Interviewer: The target is a STAS domain-containing protein from Chromobacteriaceae.

Target sequence: MALSIIAGHEQTIYQAAQWRAELDAALRSGEDILLDLSAIEEIDCAGAQVLLWLQREGARLERRVELLSPSRALGAFLLLMGMEDELAFTRGGGGDGS

Starting nanobody: EVQLVESGGGLVQPGGSLTLSCAASGFPVSRYFMAWYRQAPGKKRELVAGISTGGTIIYMDSVKGRFTISRDNAKNSVYLQMNSLRAEDTAVYYCARVRSLSDILQGEALSWGQGTLVTVSS

The predicted pose of the binder on its target:
Amino acid sequence: MALSIIAGHEQTIYQAAQWRAELDAALRSGEDILLDLSAIEEIDCAGAQVLLWLQREGARLERRVELLSPSRALGAFLLLMGMEDELAFTRGGGGDGS
Amino acid sequence: EVQLVESGGGLVQPGGSLTLSCAASGFPVSRYFMAWYRQAPGKKRELVAGISTGGTIIYMDSVKGRFTISRDNAKNSVYLQMNSLRAEDTAVYYCARVRSLSDILQGEALSWGQGTLVTVSS
């Protein structure tokens, strides 16, 4: 069974430790993870590192982790930092096809 | 004294909708992870949806897209909007106050409501 998780609006250095702990608990539950990123309004390098860690750790545990629907703010941050290819998004990437 | 009072349960036909309410007293709902669980006859209590202090929301896959959890800090209440109800959604629904996401996933709560019965039947 999969857990559908919707990330909160702010994912910066001030949230990163808690967010990583929450996602780690979800991974340890044995459930697959569908992480909806559409609500993110503010992100920094710390928040992006949590996403990279989640993707890497999910792969290491052979667990399905899907990063869904990146928000405009997330997309803009990844573009600014040249990180567009470091995260694999599932359907509804930053442009939504529009 | 901490209390959680559920309301809004009832009998509804398949495809119908209900809104469950959880009125909290003795603590602010904004400071805790809040969750809805359900228990069908003969089954273990299972997580339905949860909302963290930071606004992170989780759903079991079977209810995603049909159910919506929300929190109203001014009314100190948590809600579960249930749409497109199915017979398998029949259960007693419990509101819970929880310390952490790990505890939500393990079904370990600080406080439970008394439950409200939802019956989906034609």
């Amino acid at each position: 069974m999969a857990l559908s998780i919707i990330a909160g609006h702010e994912q910066t250095i001030y949230q990163a430790a808690q967010w990583r702990a929450e996602l780690d608990a979800a991974l340890r539950s044995g459930e697959d993870i569908l992480l909806d990123l559409s609500a993110i309004e503010e992100i920094d390098c710390a928040g992006a590192q949590v996403l990279l860690w989640l993707q890497r750790e999910g792969a290491r545990l052979e667990r399905r982790v899907e990063l869904l629907s990146p928000s405009r703010a997330l997309g803009a941050f990844l573009l600014l930092m040249g990180m567009e290819d470091e995260l694999a998004f599932t359907r509804g990437g930053g442009g939504d096809g529009s | 004294e901490v209390q959680l009072v559920e309301s809004g349960g009832g009998l509804v036909q398949p495809g119908g909708s209900l809104t469950l309410s959880c009125a909290a007293s003795g603590f602010p709902v904004s400071r805790y992870f809040m969750a809805w669980y359900r228990q069908a006859p003969g089954k273990k209590r299972e997580l339905v949806a949860g909302i963290s202090t930071g606004g992170t929301i989780i759903y079991m896959d079977s209810v995603k897209g049909r159910f919506t959890i929300s929190r109203d800090n001014a009314k100190n209440s948590v809600y579960l909007q249930m749409n497109s109800l199915r017979a398998e959604d029949t259960a007693v629904y419990y509101c819970a106050r929880v310390r952490s996401l790990s505890d939500i996933l393990q079904g370990e709560a600080l406080s439970w409501g008394q439950g409200t019965l939802v019956t989906v039947s034609s």

Designer: All structures here are predicted, and every outcome rests on interface scores computed from them rather than on measurement.

Interviewer: The first step is L105F in the binder's CDR3, numbering sequentially along each chain. How does it fare?

Designer: It scores about level with the starting design, which stays the current lead. Leucine rests against target L3, and the larger ring also reaches A25, A26 and S29 on the target helix. Meanwhile binder I58 loses touch with target I5, which may offset the added packing.

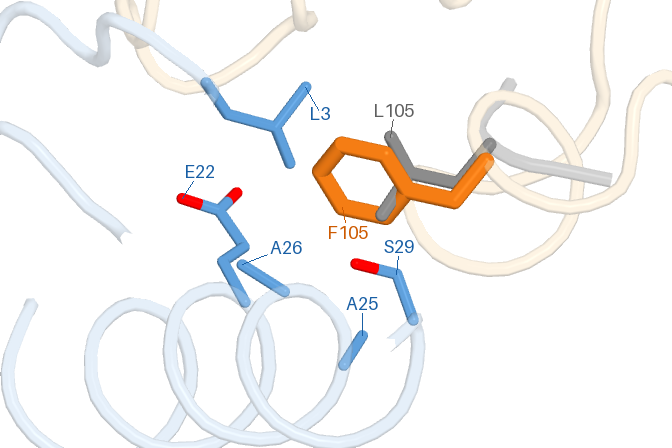
L105F near target L3, A25, A26 and S29, with the old side chain gray, the new one orange and target residues blue. In every panel, a dashed line is a polar contact in that particular model; the text follows the consensus of the predictions, so the two can differ.

Interviewer: What about Y59P in CDR2?

Designer: That swap is inferior by the score. Binder Y59 makes a backbone-to-backbone hydrogen bond with S4 on a target strand, and with proline the binder cannot be placed reliably. Proline lacks an amide hydrogen and restricts the backbone, so it probably disrupts the strand pairing.

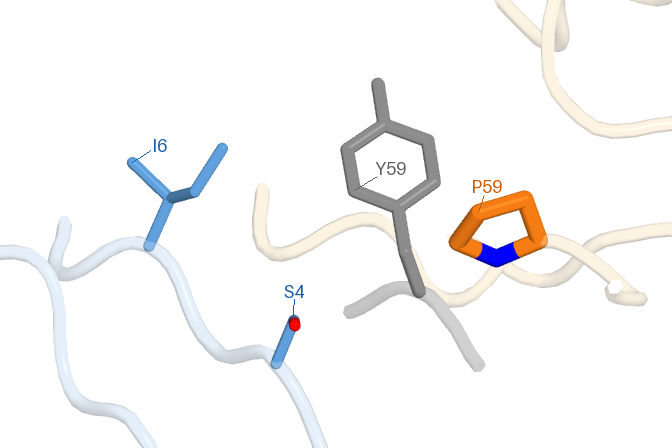
Y59P with target S4 and I6.

Interviewer: And G54L, in the same loop?

Designer: The score rates it superior, so it becomes the current lead. Glycine only grazes target G8, whereas leucine lies against Q15, Q18 and W19 on the target helix. The gain plausibly comes from covering a surface that glycine, with no side chain, leaves open.

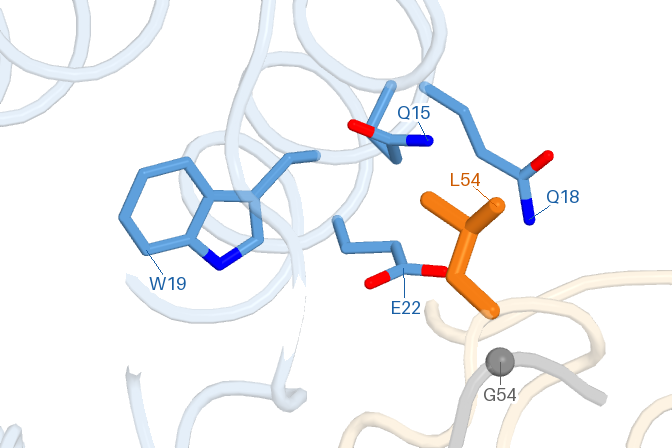
G54L with target Q15, Q18, W19 and E22.

Interviewer: How does I57L in CDR2 compare with that lead?

Designer: They are roughly tied, and isoleucine stays. Both residues pack against target I6 and share a backbone hydrogen bond with it, so moving the side chain's branch point seems to matter little.

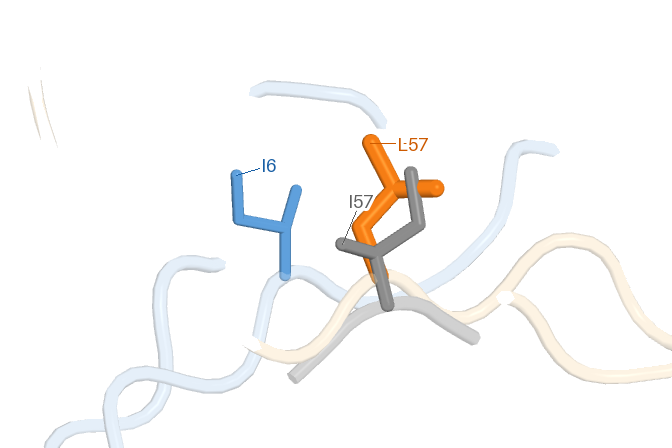
I57L beside target I6.

Interviewer: What happens with its neighbor, T56V?

Designer: The result is inferior to the current lead. Valine has threonine's shape but no hydroxyl, and it trades a hydrogen bond to target E22 for contact with target W19. Binder S52 loses its own bond to that glutamate too, suggesting that the two hydroxyls work together.

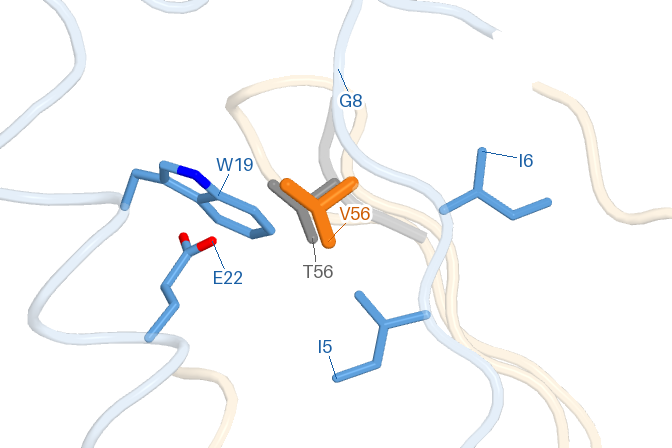
T56V with target W19 and E22.

Interviewer: Over in CDR3, what does L101R do?

Designer: By the score, it is far inferior. Leucine sits against target E22 and A25, while the arginine variant has no dependable predicted placement. A positive charge might look attractive beside a glutamate, but this spot may need nonpolar packing against the helix.

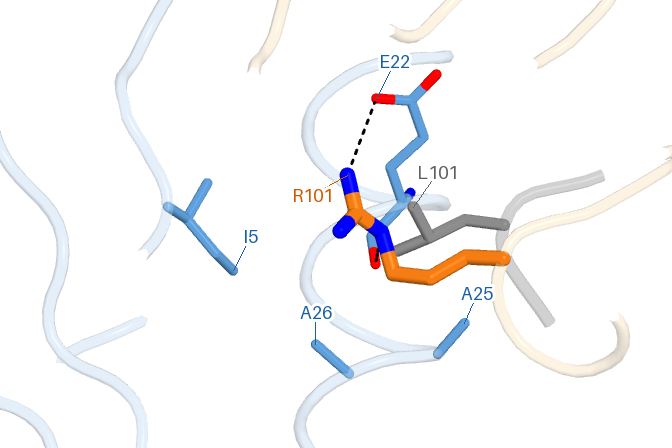
L101R with target I5, E22, A25 and A26.

Interviewer: And L101M at the same position?

Designer: That one is far superior and joins G54L in the current lead. Methionine touches the same target residues, E22 and A25, so the contacts alone don't explain the gain. Its flexible, unbranched chain may fit the helix more closely while staying nonpolar.

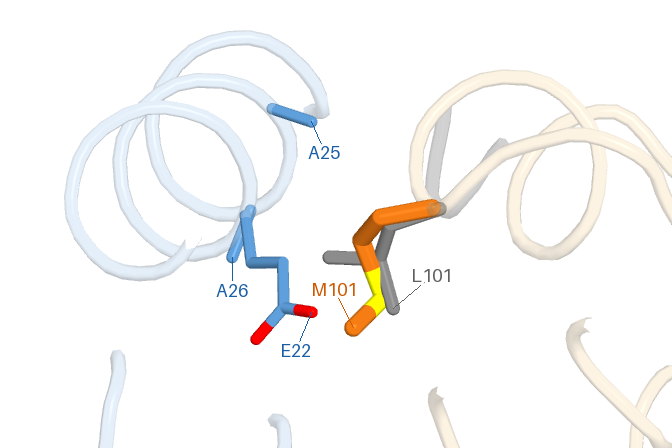
L101M with target E22, A25 and A26.

Interviewer: With that methionine in place, how does I57L do?

Designer: Again the score hardly moves, and the swap is left out. The backbone bond and packing with target I6 persist, although binder I58 slips away from target I5.

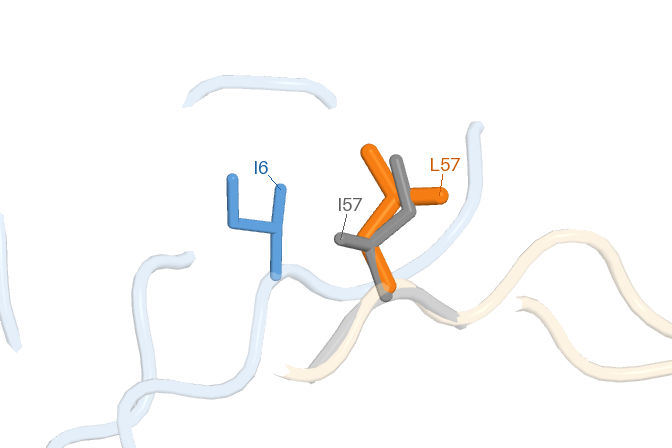
I57L shown with target I6.

Interviewer: This step pairs two CDR2 swaps, S52R and I58L. What is the outcome?

Designer: Together they are far inferior to the current lead. Arginine replaces serine's hydrogen bond to target E22 with a salt bridge, and presses against target Q18 and E22. Binder L58 keeps the contact with target I5, and binder D61 gains one with target A2. However, binder T53 loses its hydrogen bond to target Q18, and binder L54 comes off target Q15 and Q18. The bulky arginine may crowd its neighbors, though this step cannot separate the two swaps.

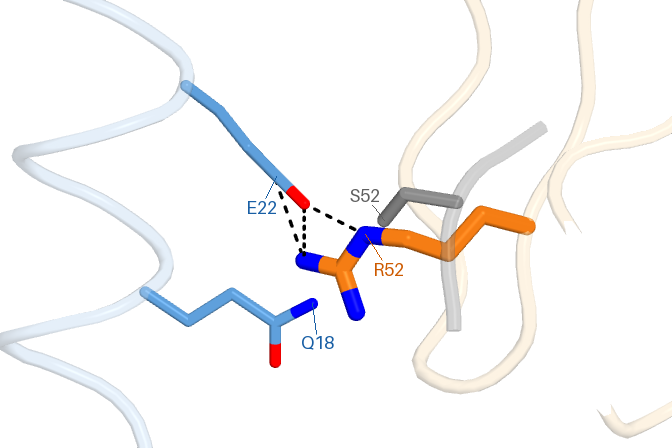
S52R with target Q18 and E22.

Interviewer: What about S52T alone?

Designer: It comes out about even, so serine remains. Threonine keeps a hydroxyl bonded to target E22 and adds some packing there, while the contact between binder I58 and target I5 drops out. Either small hydroxyl side chain appears to serve.

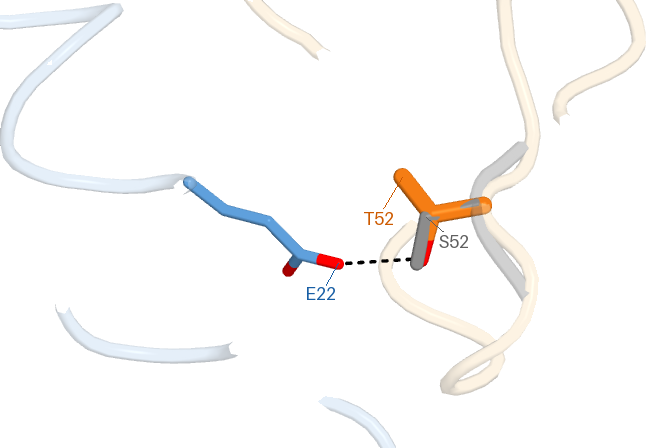
S52T beside target E22.

Interviewer: Staying in CDR2, how does T56F score?

Designer: Far inferior. The ring meets target A7, W19 and E22, and binder M101 gains a backbone hydrogen bond to that glutamate. Yet the bonds from binder positions 52 and 56 to target E22 both vanish, just as with valine. Extra packing seems a poor substitute for those polar partners.

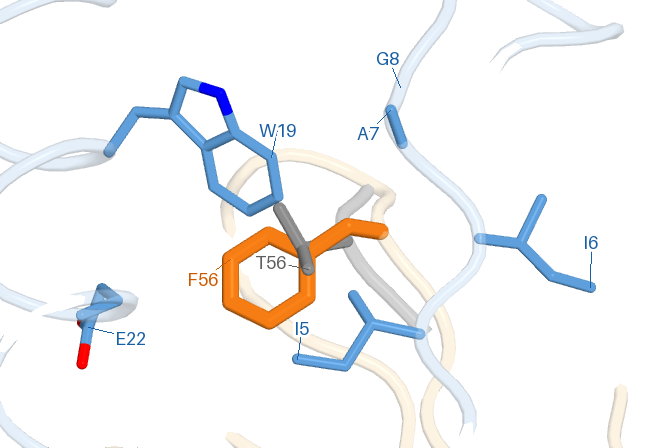
T56F with target A7, W19 and E22.

Interviewer: What comes of L105E in CDR3?

Designer: The score puts it far below the current lead. Nonpolar contact with target L3 gives way to a negative charge near target E31, so lost packing and repulsion are both likely costs. Elsewhere, binder I58 picks up target L3, and binder F33 loses contact with target E22.

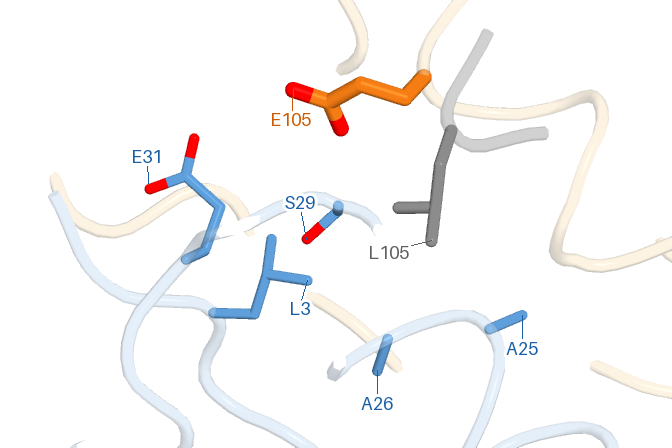
L105E with target L3, A25 and E31.

Interviewer: And T53S in CDR2?

Designer: There is little to choose between them, and threonine is kept. Serine makes the same hydrogen bond to target Q18, which suggests that threonine's methyl group adds little.

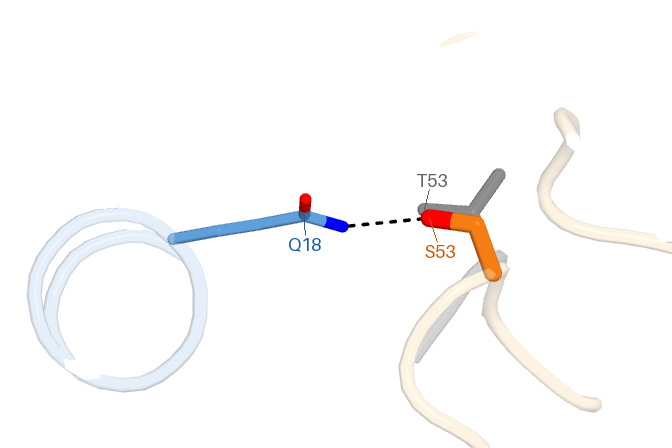
T53S beside target Q18.

Interviewer: In CDR1, R31D and F33D come together. How do they do?

Designer: The pair is superior by the score, and both enter the current lead. Binder position 31 has no consistent target contact before or after. At binder position 33, a ring resting on target E22 becomes a negative charge close to it, which would normally be unfavorable. The contacts don't explain this gain, and neither swap can take the credit alone.

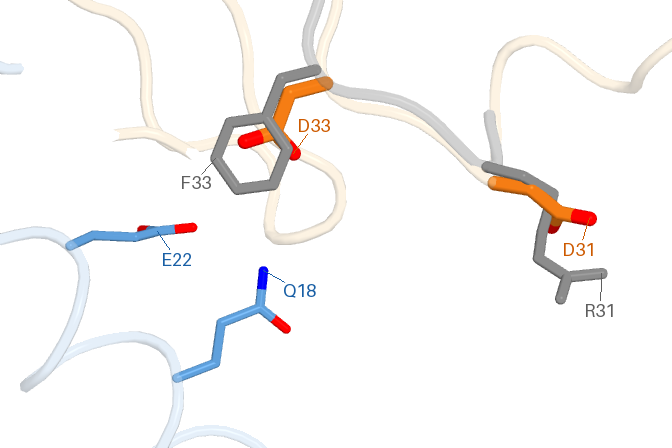
R31D and F33D with target Q18 and E22.

Interviewer: What does L105F do on this background?

Designer: It is about level once more, so leucine stays. Leucine now touches target L3 and A25. Phenylalanine extends that to target A26 and S29, and binder M60 gains contact with target L3, but the wider footprint brings no clear predicted benefit.

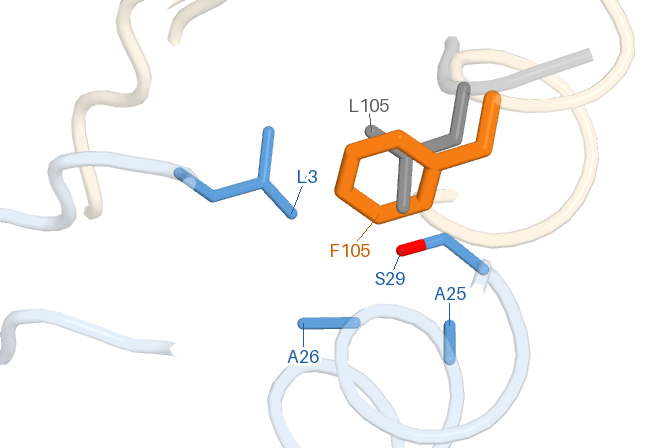
L105F with target L3, A25, A26 and S29.

Interviewer: How about S102A, also in CDR3?

Designer: The score is essentially unchanged, as is the current lead. Serine and alanine each just brush target A25, so the hydroxyl probably does little at the interface.

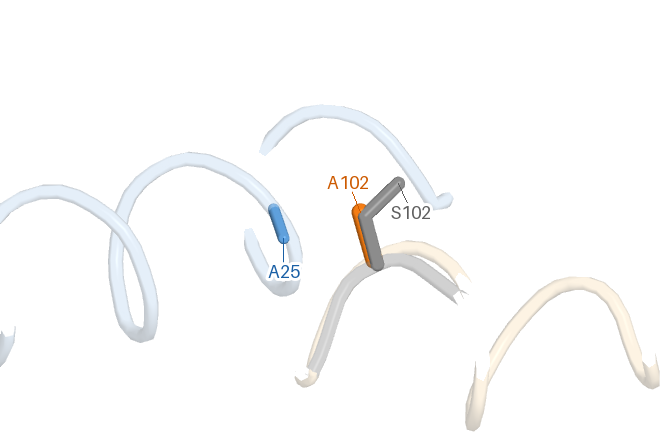
S102A beside target A25.

Interviewer: And L54S in CDR2?

Designer: It ranks as inferior. Serine still touches target Q18 and adds a hydrogen bond to target E22, while binder I58 gains contact with target L3. But the packing against target Q15 and W19 is gone. Like the comparison with glycine, this points to a need for nonpolar bulk here.

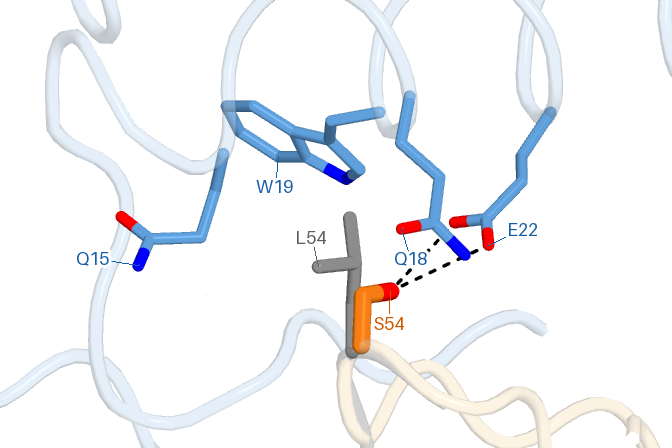
L54S with target Q15, Q18, W19 and E22.

Interviewer: Which design is best overall?

Designer: The one carrying R31D, F33D, G54L and L101M. It is far superior to the start by the score, and its interface is predicted with confidence.

Its sequence: EVQLVESGGGLVQPGGSLTLSCAASGFPVSDYDMAWYRQAPGKKRELVAGISTLGTIIYMDSVKGRFTISRDNAKNSVYLQMNSLRAEDTAVYYCARVRSMSDILQGEALSWGQGTLVTVSS

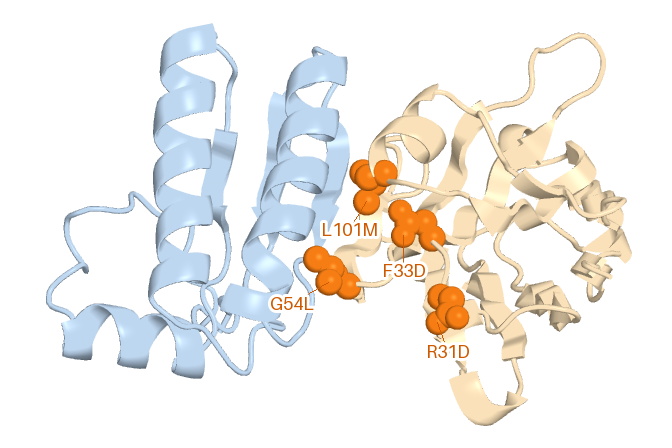
The whole final complex, with the target pale blue, the binder pale orange and side chains that differ from the start as orange spheres.

Interviewer: So what does this target want from a binder?

Designer: The predictions favor a CDR2 that pairs with the target strand, through backbone bonds from binder I57 to target I6 and from binder Y59 to target S4. Alongside, binder I58 rests on target I5 and framework K64 on target S4.

At the helix, they favor small hydroxyl side chains: binder positions 52 and 56 bond to target E22, and position 53 to target Q18. Nonpolar side chains flank these, with binder L54 against target Q15, Q18 and W19, binder M101 against target E22 and A25, and leucine or phenylalanine at binder position 105 against target L3 and A25. The two CDR1 aspartates are favored as a pair, for reasons that remain unclear.

In the binder, the predictions argue against proline at 59, nonpolar replacements at 56, very small residues at 54, arginine at 101, glutamate at 105, and the combination of S52R with I58L. They give little reason to add contacts at the expense of the hydrogen bonds already holding the helix.